Reviewing a nanobody against a Vibrio DUF386 domain-containing protein

The surface this nanobody covers on its target, a DUF386 domain-containing protein from Vibrio, is a stretch of beta strands and the loops beside them. It mixes exposed aromatic rings with polar and charged side chains. Every structure and outcome here comes from computer modelling, and none has been confirmed by experiment.

Target sequence: MIISKFGCSDNQALFSPLVNDIFDYVTSMDLDNLAPGKYDIKHIESDEAFFLVQEYETLEESQFGAEFHQTYTDVQFLLYGEERFGWAIASDEEYRILHRTCNFDQDRDIGFIGHNNNLLDLNENIMKPGAFYVFTPRTIHMPSLAISTPTKVKKIVIKIETSLLSDSVNFKPMSTVINESPNLWAVG

Starting nanobody: DVQLVESGGGLVQAGGSLGLSCAASGTDIINDAMGWYRQAPGKQREMVATSNRFGEIYYADSAKGRFTISRDNAKNTVYLQMNSLKPEDTAVYYCNYLYRTEVQNLKRYWGQGTQVTVSS

The two are predicted to dock like this:
């Protein structure tokens, strides 16, 4: 899980120019006045990236358990309200097991995990306006929980096709310079 | 169209029992959340019991040990068995269906409600 703020200079190190351009596009829109729905990102193919505007009331108890994705990475932030969420990082083996056992919905790009699943222990955070949260496919998350009593939230979810995060890192091969490259890790 | 029809409400003496049912149509409830909420006069609607998409059950503190939620997915129906009823349980009881959508995250449907009156 990655946590940052829009406009933070560290985002240039954490995210590629493409991903930062997506952030700039979405945050330049009049998001407070957008109705709930799915929206395209100008100059990006709709299957590569898009964003959702969501309005809902938080839940006292999780009704859908934890969730994960396969194709898209989520970038989530609140315009107003607050919510509690669980999260965990799945190993490749844990992810494979979860994907196989959850009846994954390919059309919606989502799998759900019940609370009685003992494969992963969830960490807990509070989401408030002012930060954004990155959930890659290996980042299991249980969102939309009330802190104390149900409250209304407005959430933006940017969906970015996960391979674009890797391709977004502008890494020059060391073949033109020197023998060893410690920077072949290029993927966040 | 999703429709929820509650039944089983009525007048009962304190310490008595009632069973509520909610038949759903226009959807299959097997992978979704169902629940019972109530609203007493002059109060906000509150959760009583829920059964999530995995069949995991949650009760309000006021309901624990007295009320039992169950569902029959084959009949597309959710039930609330209420025992040891108290005058403070007097309310309109609503069936709730909670559906997860990609676009709106959470979508709720409500029944019209059924009156439960517990006489002292």
């Amino acid at each position: 899980m990655i946590i940052s703020k829009f406009g933070c200079s560290d985002n240039q190190a954490l995210f590629s120019p493409l991903v930062n351009d997506i952030f700039d596009y979405v945050t330049s829109m009049d998001l407070d006045n957008l109705a709930p729905g799915k929206y395209d990102i100008k100059h990006i193919e709709s299957d590569e990236a898009f964003f959702l505007v969501q309005e809902y009331e938080t839940l006292e108890e999780s009704q859908f358990g934890a969730e994960f994705h396969q194709t898209y990475t989520d970038v989530q932030f609140l315009l107003y309200g607050e919510e509690r969420f669980g999260w965990a990082i799945a190993s490749d083996e844990e992810y494979r097991i979860l994907h196989r056992t959850c009846n994954f919905d390919q059309d919606r790009d989502i799998g759900f995990i019940g609370h009685n699943n003992n494969l992963l222990d969830l960490n807990e955070n509070i989401m408030k306006p002012g930060a954004f949260y990155v959930f890659t496919p290996r980042t299991i998350h249980m969102p939309s929980l009330a802190i104390s009593t149900p409250t209304k939230v407005k959430k933006i979810v940017i969906k970015i096709e996960t391979s674009l995060l890797s391709d977004s890192v502008n890494f020059k091969p060391m073949s033109t310079v020197i023998n060893e490259s410690p920077n072949l890790w290029a993927v966040g | 169209d999703v429709q929820l029809v509650e039944s089983g409400g009525g007048l009962v003496q304190a310490g008595g029992s009632l069973g509520l049912s909610c038949a759903a149509s226009g959807t299959d409830i097997i992978n979704d959340a169902m629940g019972w909420y109530r609203q007493a006069p002059g109060k906000q609607r509150e959760m009583v019991a829920t059964s999530n998409r995995f069949g995991e059950i949650y009760y309000a503190d006021s309901a624990k040990g007295r009320f039992t939620i169950s569902r029959d997915n084959a009949k597309n129906t959710v039930y609330l068995q209420m025992n040891s009823l108290k005058p403070e349980d007097t309310a309109v009881y609503y069936c709730n269906y909670l559906y997860r959508t990609e676009v709106q995250n959470l979508k709720r449907y409500w029944g019209q409600g059924t009156q439960v009156t517990v006489s002292s």

Residues are numbered sequentially along each chain, not by an antibody scheme. At the start, the binder's CDR2 lies against the target's Q63, F64 and the stretch from F112 to N116, while CDR3 reaches from F64 across to the target's Q54 and Y56. Each step makes one or more swaps in the incumbent, the best design so far.

The first step pairs N52Y in CDR2 with N105I in CDR3. Under this variant, interaction with the target is predicted to be strongly disfavoured. The binder's N52 had rested against the target's Q63, and N105 had lain on the target's Q54 and Y56 while hydrogen bonding to S144. The variant cannot be placed on the target with confidence, so there are no new contacts to read, and neither swap can be blamed alone.

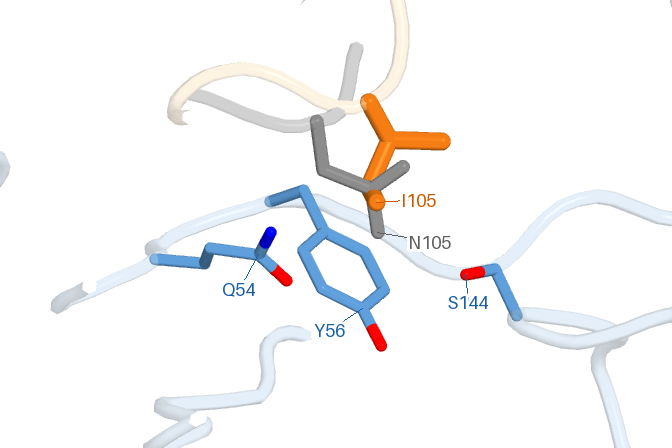
N105I beside the target's Q54, Y56 and S144, with the old side chain in gray, the new one in orange and target residues in blue. Only one of the repeated predictions is pictured each time, with dashes for its possible hydrogen bonds; the description keeps to bonds found in a majority of the models.

R53P, in CDR2, is likely detrimental to binding. Arginine lies against the target's F64 and F112 and makes a backbone-to-backbone hydrogen bond with Q63. Proline keeps none of this and only grazes Q63, while the binder's N52 and E56 also lose contacts. Its rigid ring and missing amide hydrogen probably suit this backbone poorly.

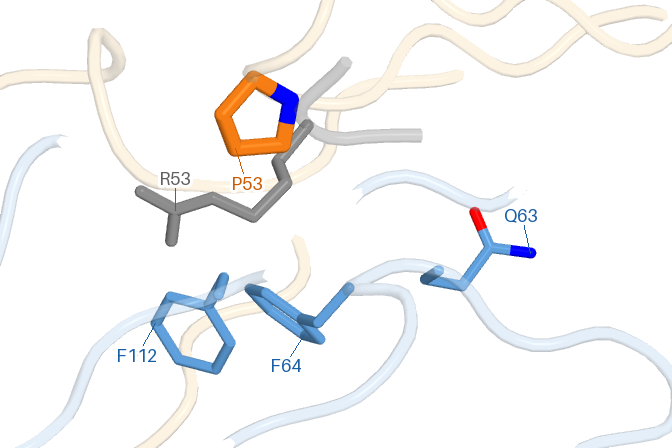
R53P with the target's Q63, F64 and F112.

The T50S variant is predicted to bind about as well as the incumbent. This CDR2 threonine only brushes the target's Q63, and serine brushes Q63 and E61, so the missing methyl group seems to matter little.

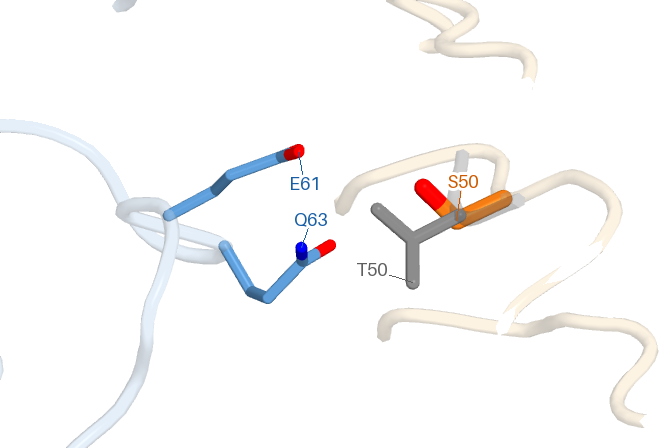
T50S with the target's E61 and Q63.

For E56L together with N105I, the computed outcome is a large loss. Leucine cannot make the hydrogen bonds from the binder's E56 to the target's H115 and N116, and isoleucine cannot make the one to S144. Again no reliable placement emerges. N105I is common to both collapses, which makes it a suspect, but it is never tested alone.

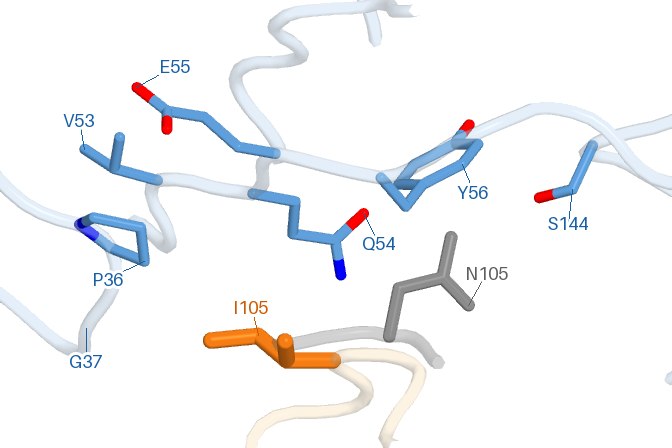
N105I among target residues including Q54, Y56 and S144.

F54L is one to drop, with weaker binding predicted. This CDR2 phenylalanine spans the target's F64, F112, I113 and G114. Leucine holds the rest but loses F64, and the binder's E56 gives up a hydrogen bond to N116. A greasy side chain alone is apparently not enough.

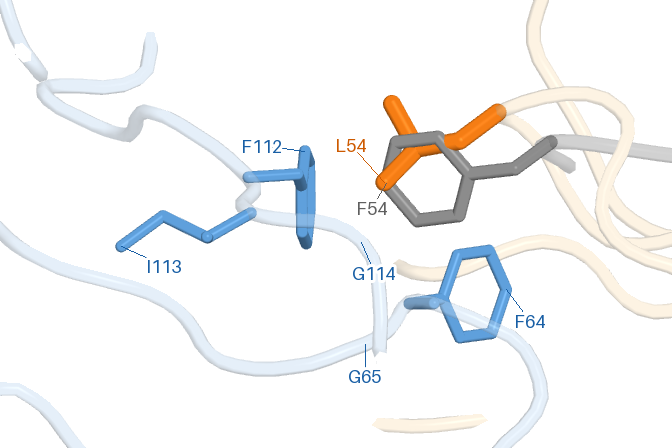
F54L with the target's F64, F112, I113 and G114.

Carrying F54M, the nanobody is probably a weaker binder than the incumbent. Methionine also reaches the target's F112, I113 and G114 but misses F64, and a new contact between the binder's E102 and the target's L52 does not compensate. Taken with leucine, this suggests that a flat ring is what bridges the target's phenylalanines.

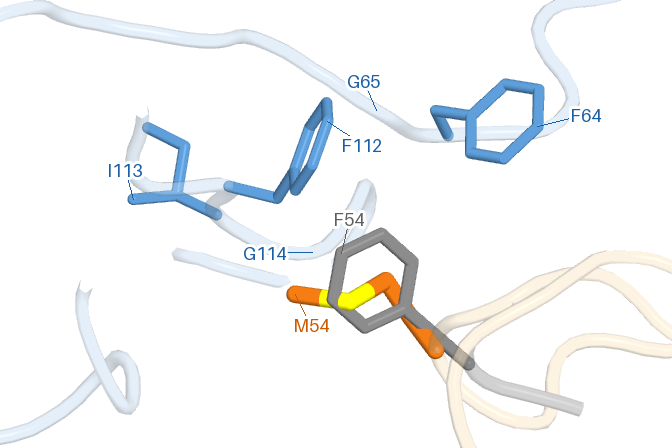
F54M with the target's F64, F112, I113 and G114.

Next come R100H and N105G, both in CDR3. Under this variant, interaction is predicted to be favoured, and it becomes the incumbent. Histidine keeps arginine's contact with the target's F64 and F112 and its backbone hydrogen bond to R108, gives up the salt bridge to E67, and adds a further hydrogen bond to R108. Glycine abandons the target's Y56 and S144 and only skims Q54. Elsewhere, the binder's T50 settles against the target's Q63, and V103 against K38. Histidine may be an easier neighbour for the positive R108, and glycine may let the loop relax, but the credit belongs to the pair.

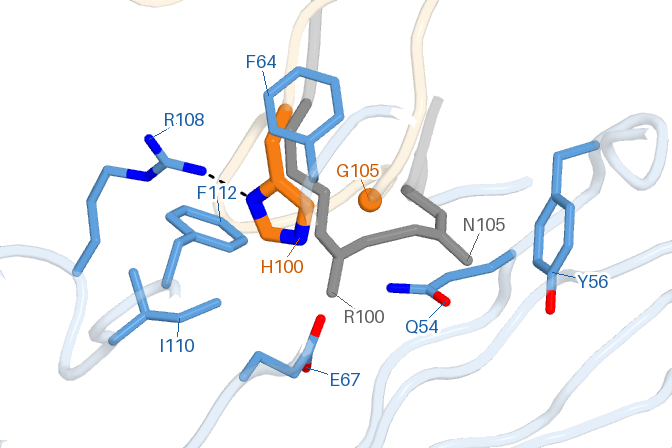
R100H and N105G with target residues including Q54, Y56, F64, E67, R108 and F112.

T101I, in CDR3, is likely to harm binding relative to the new incumbent. Both side chains make only glancing contact with the target's R108, so the contacts do not explain the loss.

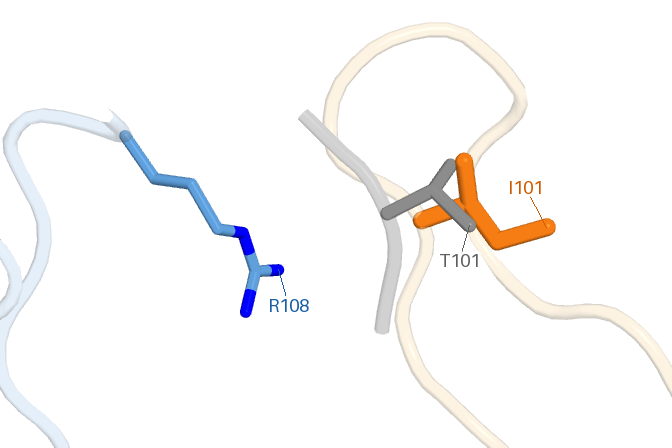
T101I with the target's R108.

The R53F variant is expected to bind about as well. Phenylalanine preserves the backbone hydrogen bond to the target's Q63 and the packing against F64 and F112, although the binder's T50 and E56 shed some contacts. Set beside proline, this suggests that the position needs an ordinary backbone and some bulk, with the charge optional. The incumbent keeps arginine.

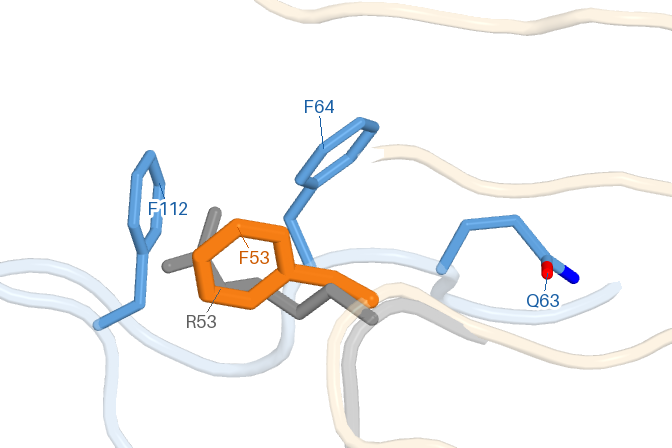
R53F with the target's Q63, F64 and F112.

With A33N in CDR1 and V103I in CDR3, the modelled outcome is a loss. Asparagine extends alanine's contact with the target's Q63 to F64. Isoleucine stays against the target's G37 and K38 but lacks valine's backbone hydrogen bond to Q54. The binder's T50 and R53 also lose their hydrogen bonds to Q63. Either larger side chain could be nudging the loops out of register.

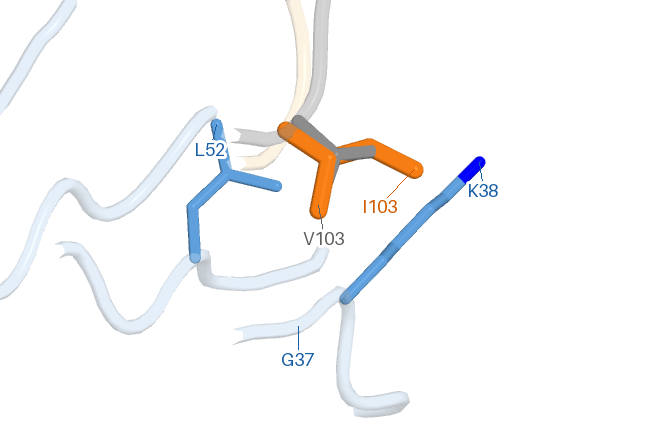
V103I with the target's G37, K38 and L52.

G105K brings no predicted gain or loss. Where glycine hardly meets the target, lysine lies along the target's Q54, Y56 and P143 and forms a salt bridge with E67. The binder's E102 picks up the target's L52, but T50 comes away from Q63 and V103 from K38. The changes may simply cancel, and glycine stays.

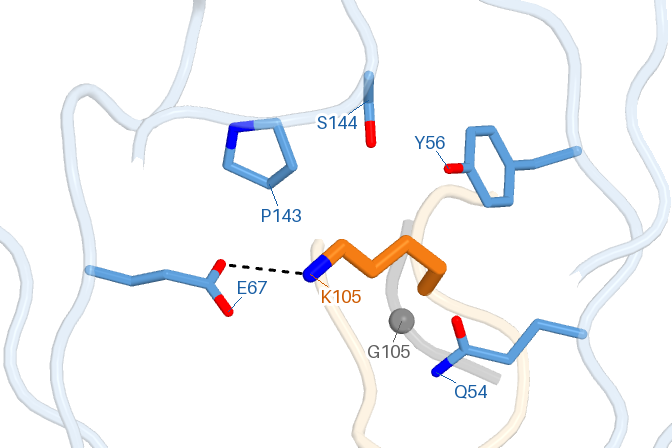
G105K with the target's Q54, Y56, E67 and P143.

Carrying S51E in CDR2, the nanobody probably binds no differently from the incumbent. Serine and glutamate are both marginal to the target's Q63, and the new charge finds no partner. Hydrogen bonds from the binder's T50 to Q63 and from E56 to the backbone of H115 disappear at no evident cost.

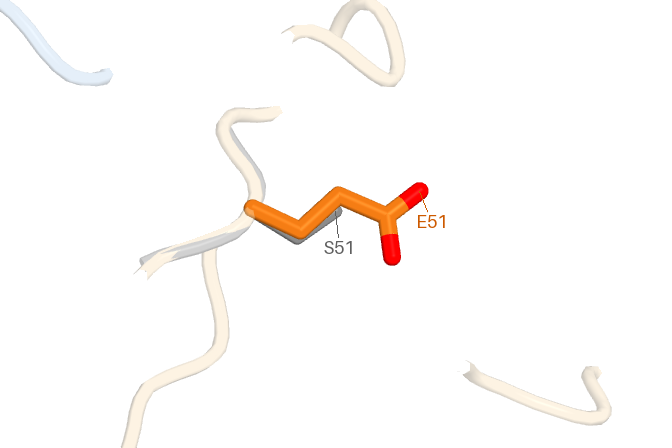
S51E, with no target residue near enough to be drawn.

Under Y99F, in CDR3, interaction should be unaffected according to the prediction. Either ring only grazes the target's F64, and the tyrosine hydroxyl appears dispensable.

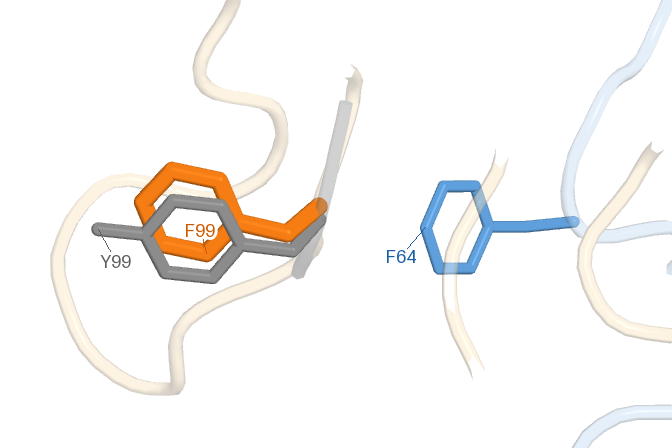
Y99F with the target's F64.

Y99A is likely beneficial for binding, and it becomes the incumbent. Alanine is just as peripheral to the target's F64 as tyrosine, but the binder's D32 in CDR1 now rests against F64, while T50 loses its hold on Q63. Since removing only the hydroxyl is neutral, a reasonable inference is that removing the ring gives CDR1 room to approach.

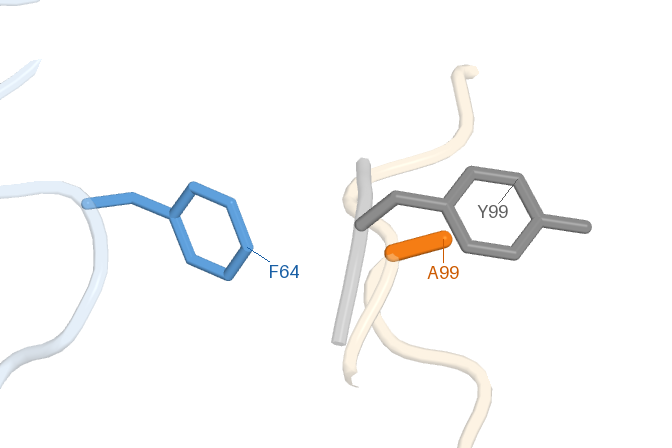
Y99A with the target's F64.

The variant with F54Q and Y58W, both in CDR2, is predicted to bind worse. Glutamine hydrogen bonds to the backbone of the target's F64 and still meets G114, but forfeits the ring's packing against F64, F112 and I113. Tryptophan contacts the target's Q63 where tyrosine had contacted E61, and the binder's R53 loses its backbone bond to Q63. The result fits the earlier swaps at position 54, though tryptophan may share the blame.

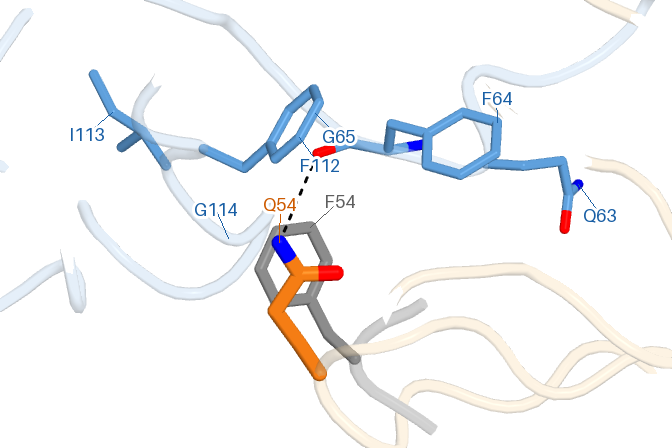
F54Q with target residues including F64, F112, I113 and G114.

For G105F, the computed outcome is a wash. Phenylalanine covers the target's Q54 and Y56, which glycine leaves largely free. As with lysine, more contact here brings no predicted advantage.

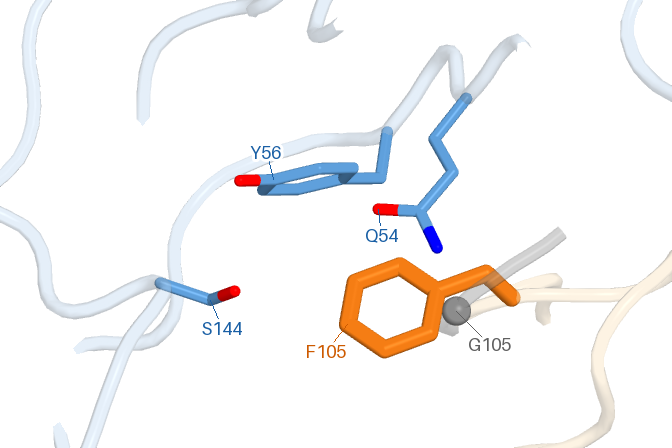
G105F with the target's Q54, Y56 and S144.

The CDR3 pair Q104Y and G105W is one to drop, as it is expected to weaken binding. Glutamine lightly touches the target's Q54, E55 and Y56, whereas tyrosine turns to P36. Tryptophan fills the space beside the target's Q54, Y56, E67 and P143 and hydrogen bonds to S144, and the binder's E102 and V103 gain contacts too. The richer contacts do not explain the loss; adjacent large rings might strain the loop, but neither is tested alone.

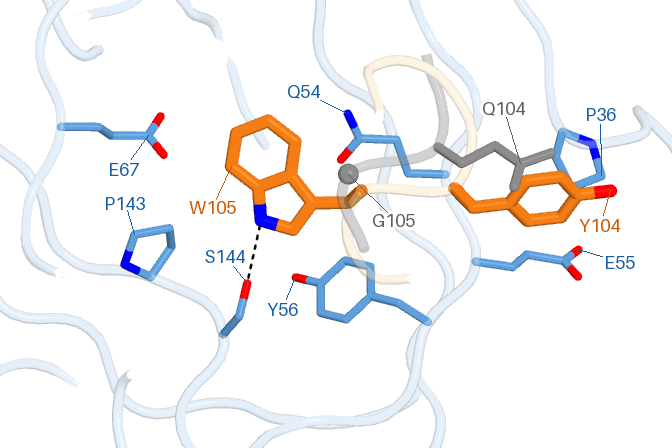
Q104Y and G105W with target residues including P36, Q54, Y56, E67, P143 and S144.

Carrying D32N in CDR1, the nanobody is probably neither stronger nor weaker than the incumbent. Aspartate rests against the target's F64 and asparagine only skims it. Neither the charge nor that contact seems essential, so the contact is at best a partial explanation for the predicted benefit of Y99A.

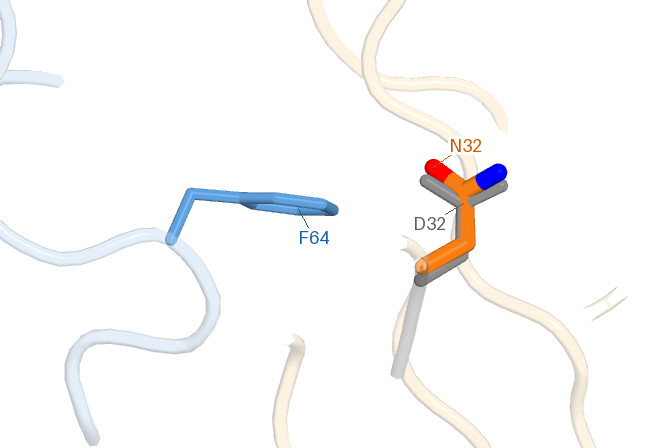
D32N with the target's F64.

The best design overall carries Y99A, R100H and N105G. It is predicted to bind far better than the starting nanobody, with moderate confidence in the modelled interface.

Final nanobody: DVQLVESGGGLVQAGGSLGLSCAASGTDIINDAMGWYRQAPGKQREMVATSNRFGEIYYADSAKGRFTISRDNAKNTVYLQMNSLKPEDTAVYYCNYLAHTEVQGLKRYWGQGTQVTVSS

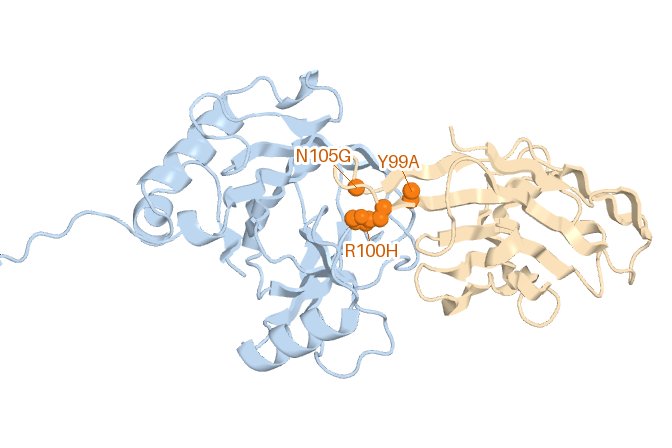
The whole final complex, with the target in pale blue, the binder in pale orange and the side chains that differ from the start as orange spheres.

The predictions favour a binder built around the target's Q63, F64 and F112. On the binder, that means phenylalanine at 54 to span F64 and F112, and a substantial side chain at 53, arginine or phenylalanine, with its backbone bonded to Q63. Histidine at 100, adopted together with glycine at 105, sits against the same rings and in the final model hydrogen bonds to the target's E67 and R108. The binder's L98 and L106, never varied, add hydrophobic cover over the target's L59 and F64, while E56 bonds to the target's H115 and V103 bonds through its backbone to Q54.

The predictions also favour alanine over a ring at binder position 99, and find no reward for filling 105 with lysine or phenylalanine. Conservative swaps at 32 and 50 are tolerated, as is glutamate at 51. They count against proline at 53, leucine or methionine at 54, and isoleucine at 101. The pairs A33N with V103I, F54Q with Y58W, and Q104Y with G105W are disfavoured as combinations, and both pairs containing N105I fare worst of all.